# Editing a minibinder against stringent starvation protein B

A leucine on a β-strand of stringent starvation protein B, from Hydrogenimonas, offers a binder two things to hold: a greasy side chain and a backbone that can pair with another strand. Our starting design, a 70-residue minibinder, uses both. All structures and binding effects here come from a model's assessment of the interface, not from measurement.

Target sequence: MIVKLVNSPDFRDMMQAHLKDMIAFLLDEGLAFGLLCNIEHVDFDPPLPSELYEQLPSVTLFMIAGYTFESFELSERKIYFEAGFGPQNFGSVVSMPILAVLQVIVEETPLLINMALPQETEEIQKEKPGEKSSMEAFLSNPENRKFIKKS

Starting binder: ESRLRRIAERIADSLADRVRLEFERNHGSPLHLLSAEVEEEGDNVKITFYFDVDGKKITITIRLYINVDR

Backbone model:
């Protein structure tokens, strides 16, 4: 029952709206926040050097404060912000679907938790089998899971 | 005690629930959480979930990284 609920289009639409509203509220209040994100759905422009990208785990917490906060853009379905990475502060524009946000965190407290599951036919499945699906992002690192099979 | 470790401890249960629901959708079998451990690992934090699925034990590890830029 709950899996059908969190996988439904209506629930997904509701959570997208709640995430957008929470983030917009924090931006309007001038409050720094964190976005816990599934990195599989996140794009970097320019792309990160492979050394930096390989250091990002499947779940990454982006701190939205200071310059990154000032750069933050929110559309109906997507998030954009500029951030720096690594010891040399490599600059990149980070973008992701709003639904790639797993939690919105303020001062170490999750204020909004997204339990909506991504659509199974998302663009990520256009890539090759065995990599870069939302399911694979949680389970693609050998250290993140044992291989689980339905036989 | 790092900030990222405190965050990981506060989110471990909800993250486990998210993992469980995704697994159940994709594999048809529910995971049952047995325990979770949080450890610092360099600049990352590792959350290790121990699940039971159909009588077998599996381990799922999620690493968290905080983007610490200016």
């Amino acid at each position: 029952m709950i899996v059908k609920l969190v996988n439904s289009p209506d629930f997904r639409d509701m959570m997208q709206a709640h995430l957008k509203d929470m983030i917009a509220f924090l931006l309007d209040e001038g409050l720094a926040f964190g976005l816990l994100c599934n990195i599989e759905h996140v794009d970097f422009d320019p792309p990160l050097p492979s050394e930096l990208y390989e250091q990002l785990p499947s779940v990454t917490l982006f701190m939205i404060a200071g310059y990154t906060f000032e750069s933050f853009e929110l559309s109906e379905r997507k998030i954009y912000f500029e951030a720096g990475f690594g010891p040399q502060n490599f600059g990149s524009v980070v973008s992701m679907p709003i639904l790639a946000v797993l939690q919105v965190i303020v001062e170490e407290t999750p204020l909004l938790i997204n339990m909506a599951l991504p659509q199974e036919t998302e663009e990520i499945q256009k890539e090759k089998p065995g990599e870069k699906s939302s399911m694979e992002a949680f389970l693609s690192n050998p250290e993140n899971r044992k291989f689980i099979k339905k036989s | 005690e790092s900030r990222l470790r405190r965050i990981a401890e506060r989110i471990a249960d909800s993250l486990a629930d998210r993992v469980r629901l995704e697994f159940e959708r994709n594999h048809g079998s529910p995971l049952h959480l047995l325990s979770a451990e949080v450890e610092e690992e360099g600049d990352n934090v590792k959350i290790t979930f121990y699940f039971d699925v159909d009588g077998k034990k599996i381990t799922i590890t999620i690493r968290l990284y905080i983007n610490v830029d200016r």

The leucine is target L61. The binder's third strand pairs with it, while the binder's first helix runs from target E108 past Q103 to V3 and N7. Each step edits the current lead, initially this design. Edited residues always belong to the binder, and the partners they touch belong to the target.

## Step 1: R10I+E24R+R25D

Problem: R10 hydrogen-bonds to target E108 and T109, and E24 touches V3. R25 hydrogen-bonds to N7 and forms a salt bridge with E120. Could these edits strengthen binding?

Solution: No, predicted binding falls sharply, and the lead stays. I10 touches target E108 and P110 without hydrogen bonds, while R24 and D25 end up near K149. Losing polar anchors at both ends of the helix may be the cause.

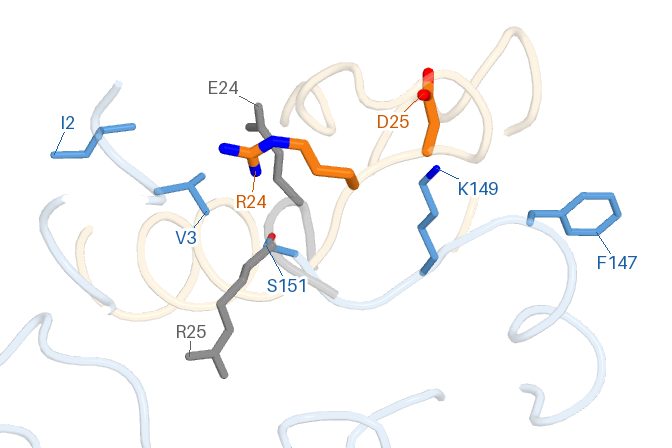
R25D and E24R near target V3, F147 and K149, with the old binder laid onto the new pose (old side chains gray, new ones orange, target residues blue). These views use one predicted model apiece and draw its polar contacts as dashes; the text counts only contacts that most of the models share.

## Step 2: F23Q+I58L+Y65R

Problem: F23 and I58 have no steady partners. Y65 rests against target L56 and P57 and pairs with the L61 backbone. Does this variant hold on any differently?

Solution: Yes, it is predicted to lose much of its hold, and is dropped. No reliable pose emerges. Arginine may suit the nonpolar patch poorly, or losing F23 may unsettle the binder itself.

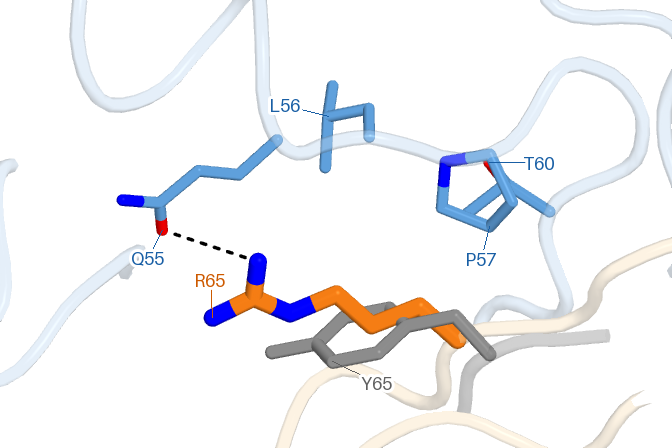
Y65R beside target L56 and P57.

## Step 3: S14G+L31F

Problem: S14 hydrogen-bonds to target Q103 and touches I113, while loop residue L31 has no steady partner. What outcome is expected?

Solution: Binding is likely comparable, so the lead stays. G14 only grazes those residues, and F31 finds no partner. The backbone of binder I11 now bonds to target Q103, perhaps compensating.

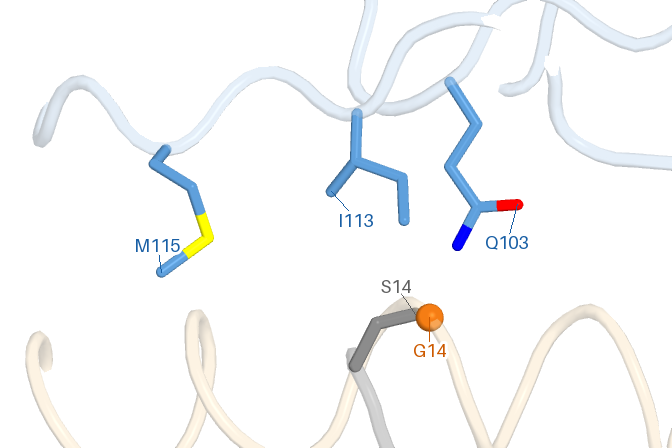
S14G beside target Q103 and I113.

## Step 4: R25M+I58F

Problem: R25 lies against target V3 and L117, with polar links to N7, P118 and E120. I58 has no steady partner. Are these edits worth it?

Solution: Probably not; binding is predicted to fall, and we keep the lead. F58 reaches target F147, and M25 still touches V3, N7 and L117. But methionine gives up the polar links, which may outweigh the added packing.

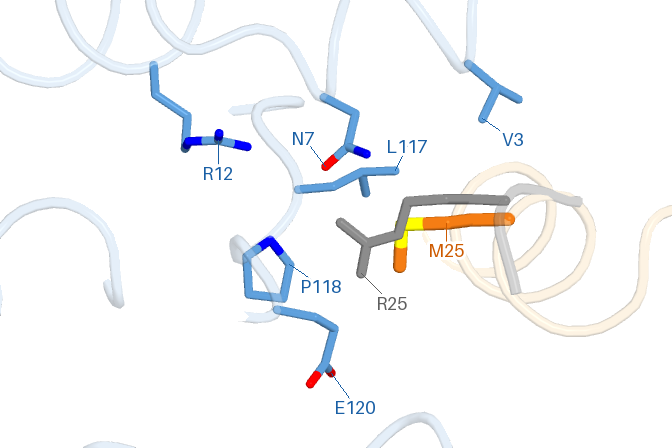
R25M among target V3, N7, L117 and E120.

## Step 5: R3N+F23Q+I66A

Problem: R3 touches target E108, F23 has no steady partner, and I66 lies against L61 and M63. Could this combination boost binding?

Solution: No, it likely weakens binding greatly, and is discarded. The model cannot place the binder reliably. Alanine would cover less of target L61, but F23Q also appears in step 2, so the blame is unresolved.

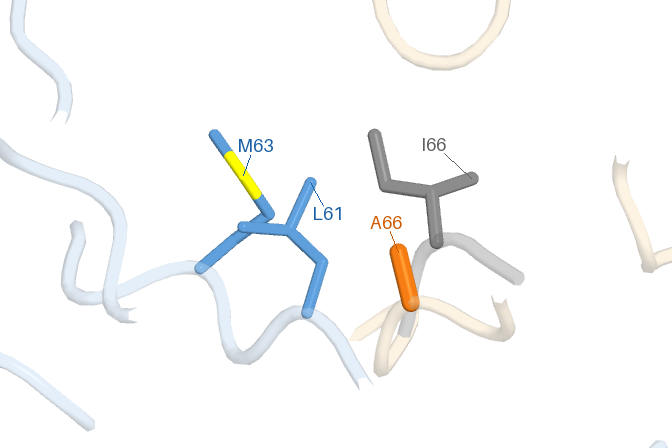
I66A beside target L61 and M63.

## Step 6: N26E+K56E

Problem: N26, at the helix end, only brushes target E120. K56, on the third strand, has no steady partner. Does the grip change?

Solution: Yes, it is predicted to improve, and this becomes the current lead. E26 meets target M135, while E56 has no steady contact. Binder F23 and Y50 gain contacts with target L139 and I148. Added negative charge may suit the target's lysine-bearing tail, though no new salt bridge shows this.

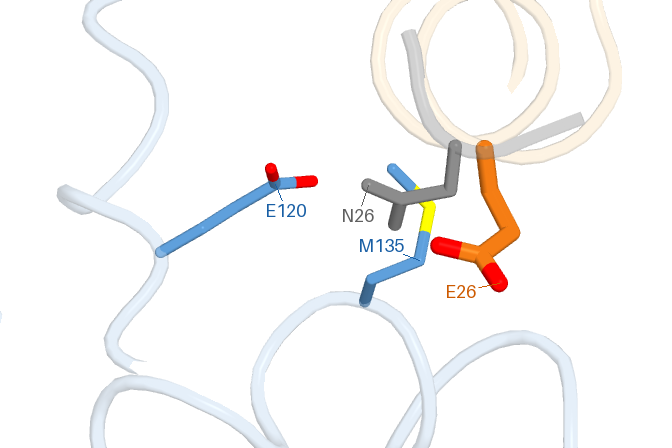
N26E with target E120 and M135.

## Step 7: N44K+K57E+N67I

Problem: N44 grazes target Q55, and K57 grazes I148. N67 pairs with the L61 backbone and touches F62 and F85. How should this variant compare?

Solution: Binding is likely improved, and all three edits carry forward. I67 extends the backbone pairing to target M63. Isoleucine favors strands and plausibly suits the neighboring phenylalanines better than asparagine does. K44 may also help, bonding to the Q55 backbone and touching P57, while E57 only skims F147.

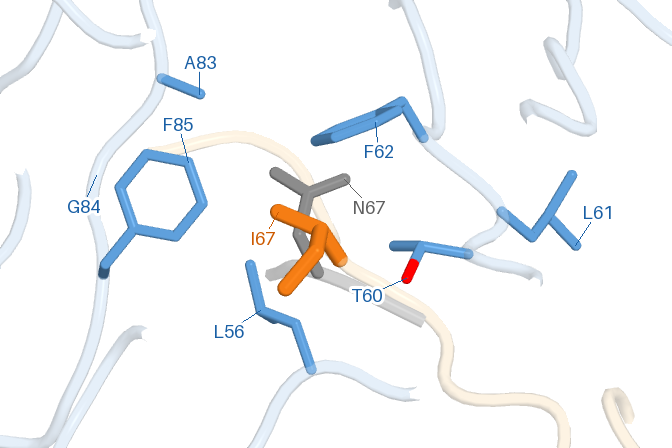
N67I among target L61, F62 and F85.

## Step 8: R18H+E22N+I60V

Problem: R18 hydrogen-bonds to the backbone of target N114 and A116. E22 touches M135, and I60 skims L139 and N144. Is this trio worth making?

Solution: Probably not; predicted binding drops, so the lead stands. N22 keeps target M135, and V60 still skims N144. H18 touches L102 and M115 but loses the backbone bonds, perhaps because it lacks arginine's reach.

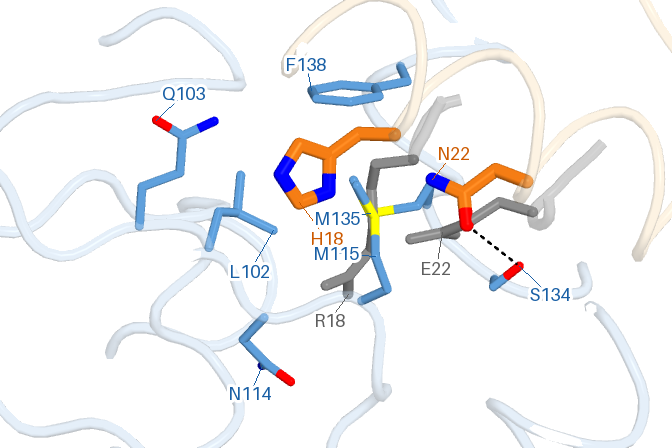
R18H and E22N near target N114, M115 and M135.

## Step 9: L4F+D69N

Problem: L4 brushes target L61. D69, in the terminal loop, touches A65 and hydrogen-bonds to Y67 and T68. Could these edits tighten binding?

Solution: No, a large loss is predicted, and neither is kept. F4 has no steady partner, and N69 moves to target A83 and G84. Binder I11 and I58 also lose contacts, so the bulkier F4 may be disturbing the wider fit. The loop's move alone need not explain the loss.

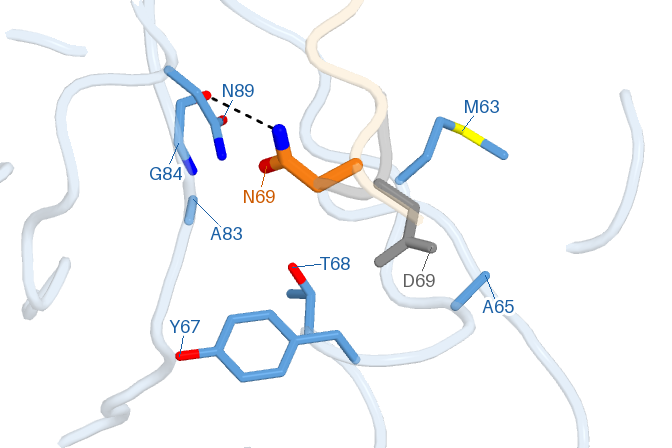
D69N near target Y67, T68, A83 and G84.

## Step 10: D17E+R25K+I62L

Problem: D17 grazes target M115, R25 bonds to N7, P118 and E120, and I62 touches V59 and F138. Does the binder hold differently with these swaps?

Solution: Not really; the prediction is about the same, and the lead is unchanged. K25 preserves those polar links, as might be expected of another long, positive side chain. E17 still grazes target M115, and L62 keeps F138.

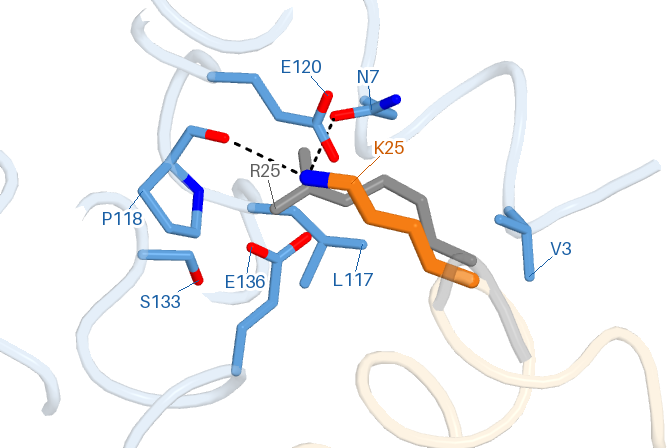
R25K among target N7, P118 and E120.

## Step 11: I7L+I60M

Problem: I7 sits against target L61 and E108, while I60 lightly contacts L139 and N144. What is the expected effect?

Solution: Binding is likely much impaired, and the variant is set aside. L7 trades target L61 for I105, and M60 has no steady partner. Binder I11 and R18 lose contact with target L36 and M115. Side-chain shape may matter here, even when the chemistry stays nonpolar.

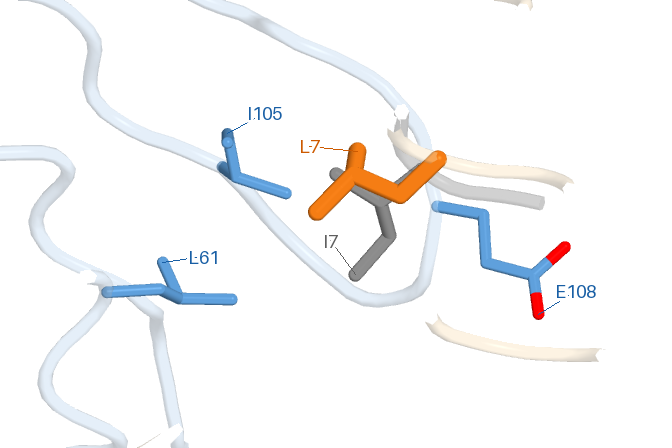
I7L near target L61, I105 and E108.

## Step 12: R25Q+Y65M+V68E

Problem: R25 bonds to target N7, P118 and E120, but sits near the like charge of R12. Y65 covers L56 and P57, and V68 grazes M63. Worth a try?

Solution: Probably, yes. A gain is predicted, making this the current lead. Q25 keeps the hydrogen bond to target N7 without a charge, which suggests the salt bridge is dispensable. M65 retains P57 and the L61 pairing, and E68 rests against M63. Binder I67 now reaches target L56, and binder T61 pairs with the N144 backbone. No single edit can claim the credit.

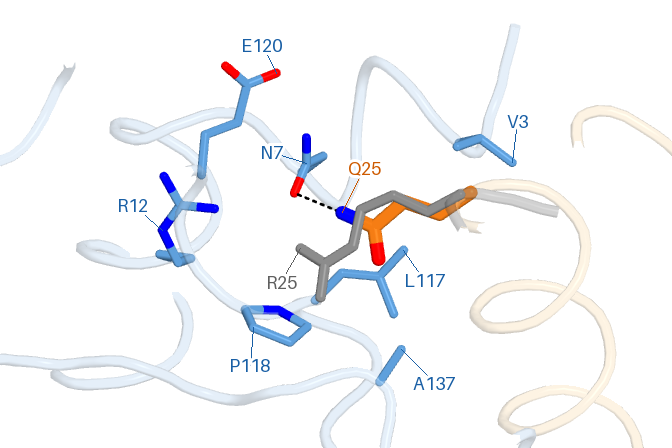
R25Q near target N7, R12, L117 and E120.

## Step 13: H27N+L64K

Problem: H27 brushes target R145, and L64 lies against V59. Could this pair improve binding?

Solution: No, predicted binding drops steeply, and the lead stays. There is no dependable pose to inspect, but burying a charged lysine against target V59 is a plausible cost.

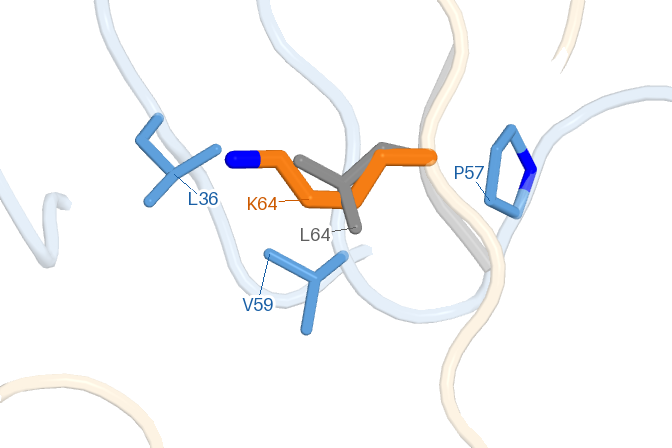
L64K near target L36, P57 and V59.

## Step 14: I11T+F23H+R63A

Problem: I11 nestles among target L36, Q103 and P110. F23 touches S140, and R63 skims P57 through V59. Does the hold change?

Solution: Yes, it is predicted to weaken, so the edits are dropped. T11 keeps only target Q103, H23 has no steady partner, and A63 skims the same stretch. Smaller, more polar residues at 11 and 23 may sacrifice useful packing.

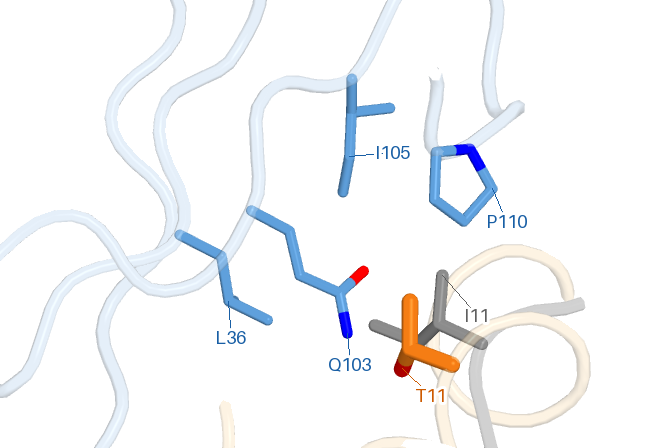
I11T near target L36, Q103 and P110.

## Step 15: F23Y+T61I+D69A

Problem: F23 touches target S140, and T61 pairs with the N144 backbone. D69 now only grazes A65, Y67, T68 and G84. How is binding expected to compare?

Solution: It is likely comparable, and the lead remains. Y23 meets target M135, A69 touches M63 and A65, and binder I61 has no steady partner. Tyrosine may be tolerated because it preserves phenylalanine's six-membered ring.

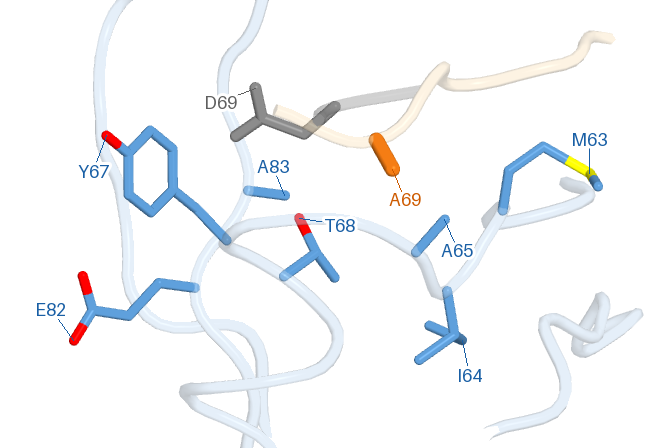
D69A beside target M63 and A65.

## Step 16: E22L+T61I+R70Q

Problem: E22 touches target A137 and bonds to the L139 backbone. T61 pairs with N144, and R70 has no steady partner. Are these worth adopting?

Solution: Not for binding; little change is expected, so the lead stays. L22 settles against target L117, S134, M135 and F138, perhaps replacing a hydrogen bond with equivalent packing. Binder I61 bonds through its backbone to target N141 and N144, while Q70 stays free.

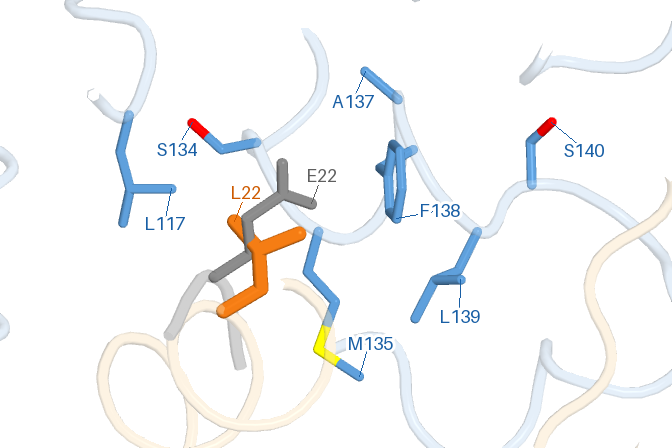
E22L among target L117, M135, F138 and L139.

## Step 17: E22L+D69A+R70Q

Problem: E22 bonds to the target L139 backbone, D69 grazes the region around T68, and R70 has no steady partner. Could this combination boost binding?

Solution: No, binding likely stays level, and the edits are not kept. L22 touches target L117, A69 meets M63 and A65, and Q70 hydrogen-bonds to Y67, T68 and N89. These contacts bring no predicted gain, perhaps because a flexible chain end is costly to pin down.

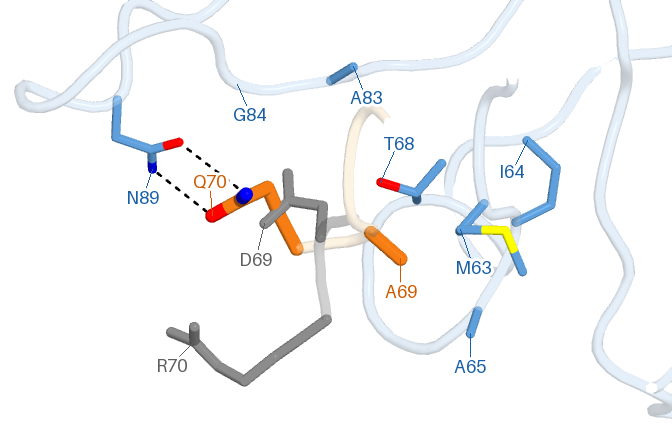
R70Q and D69A near target M63, A65, T68 and N89.

## What this target wants from a binder

The best design is the one from step 12, carrying R25Q+N26E+N44K+K56E+K57E+Y65M+N67I+V68E. It has a confidently modelled interface and is predicted to bind far better than the start.

Final binder: ESRLRRIAERIADSLADRVRLEFEQEHGSPLHLLSAEVEEEGDKVKITFYFDVDGEEITITIRLMIIEDR

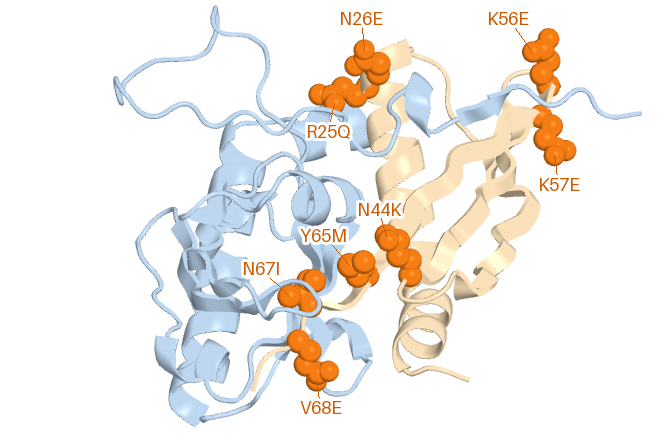
The final complex, with the target pale blue, the binder pale orange and side chains that differ from the start as orange spheres.

Because the edits come in groups, each position's role is an inference. The predictions favor a binder strand that pairs with target L61 and M63 and presents nonpolar side chains: binder I62 and L64 against target V59, M65 against P57, I66 against L61, and I67 against L56, F62 and F85.

On the binder's helix, they favor isoleucines at 7 and 11, facing target L61 and L36, and arginines at 10 and 18 that reach the target backbone. Position 25 does best with a side chain that hydrogen-bonds to target N7, charged or not, and position 23 with phenylalanine or tyrosine. Binder positions 14, 22, 61 and 70 appear more forgiving.

The changes to avoid, by these predictions, are positive charges at binder positions 64 and 65, smaller side chains at 11 and 66, and a position 25 that loses its bond to target N7. Even conservative swaps at binder 4, 7 and 60 deserve caution.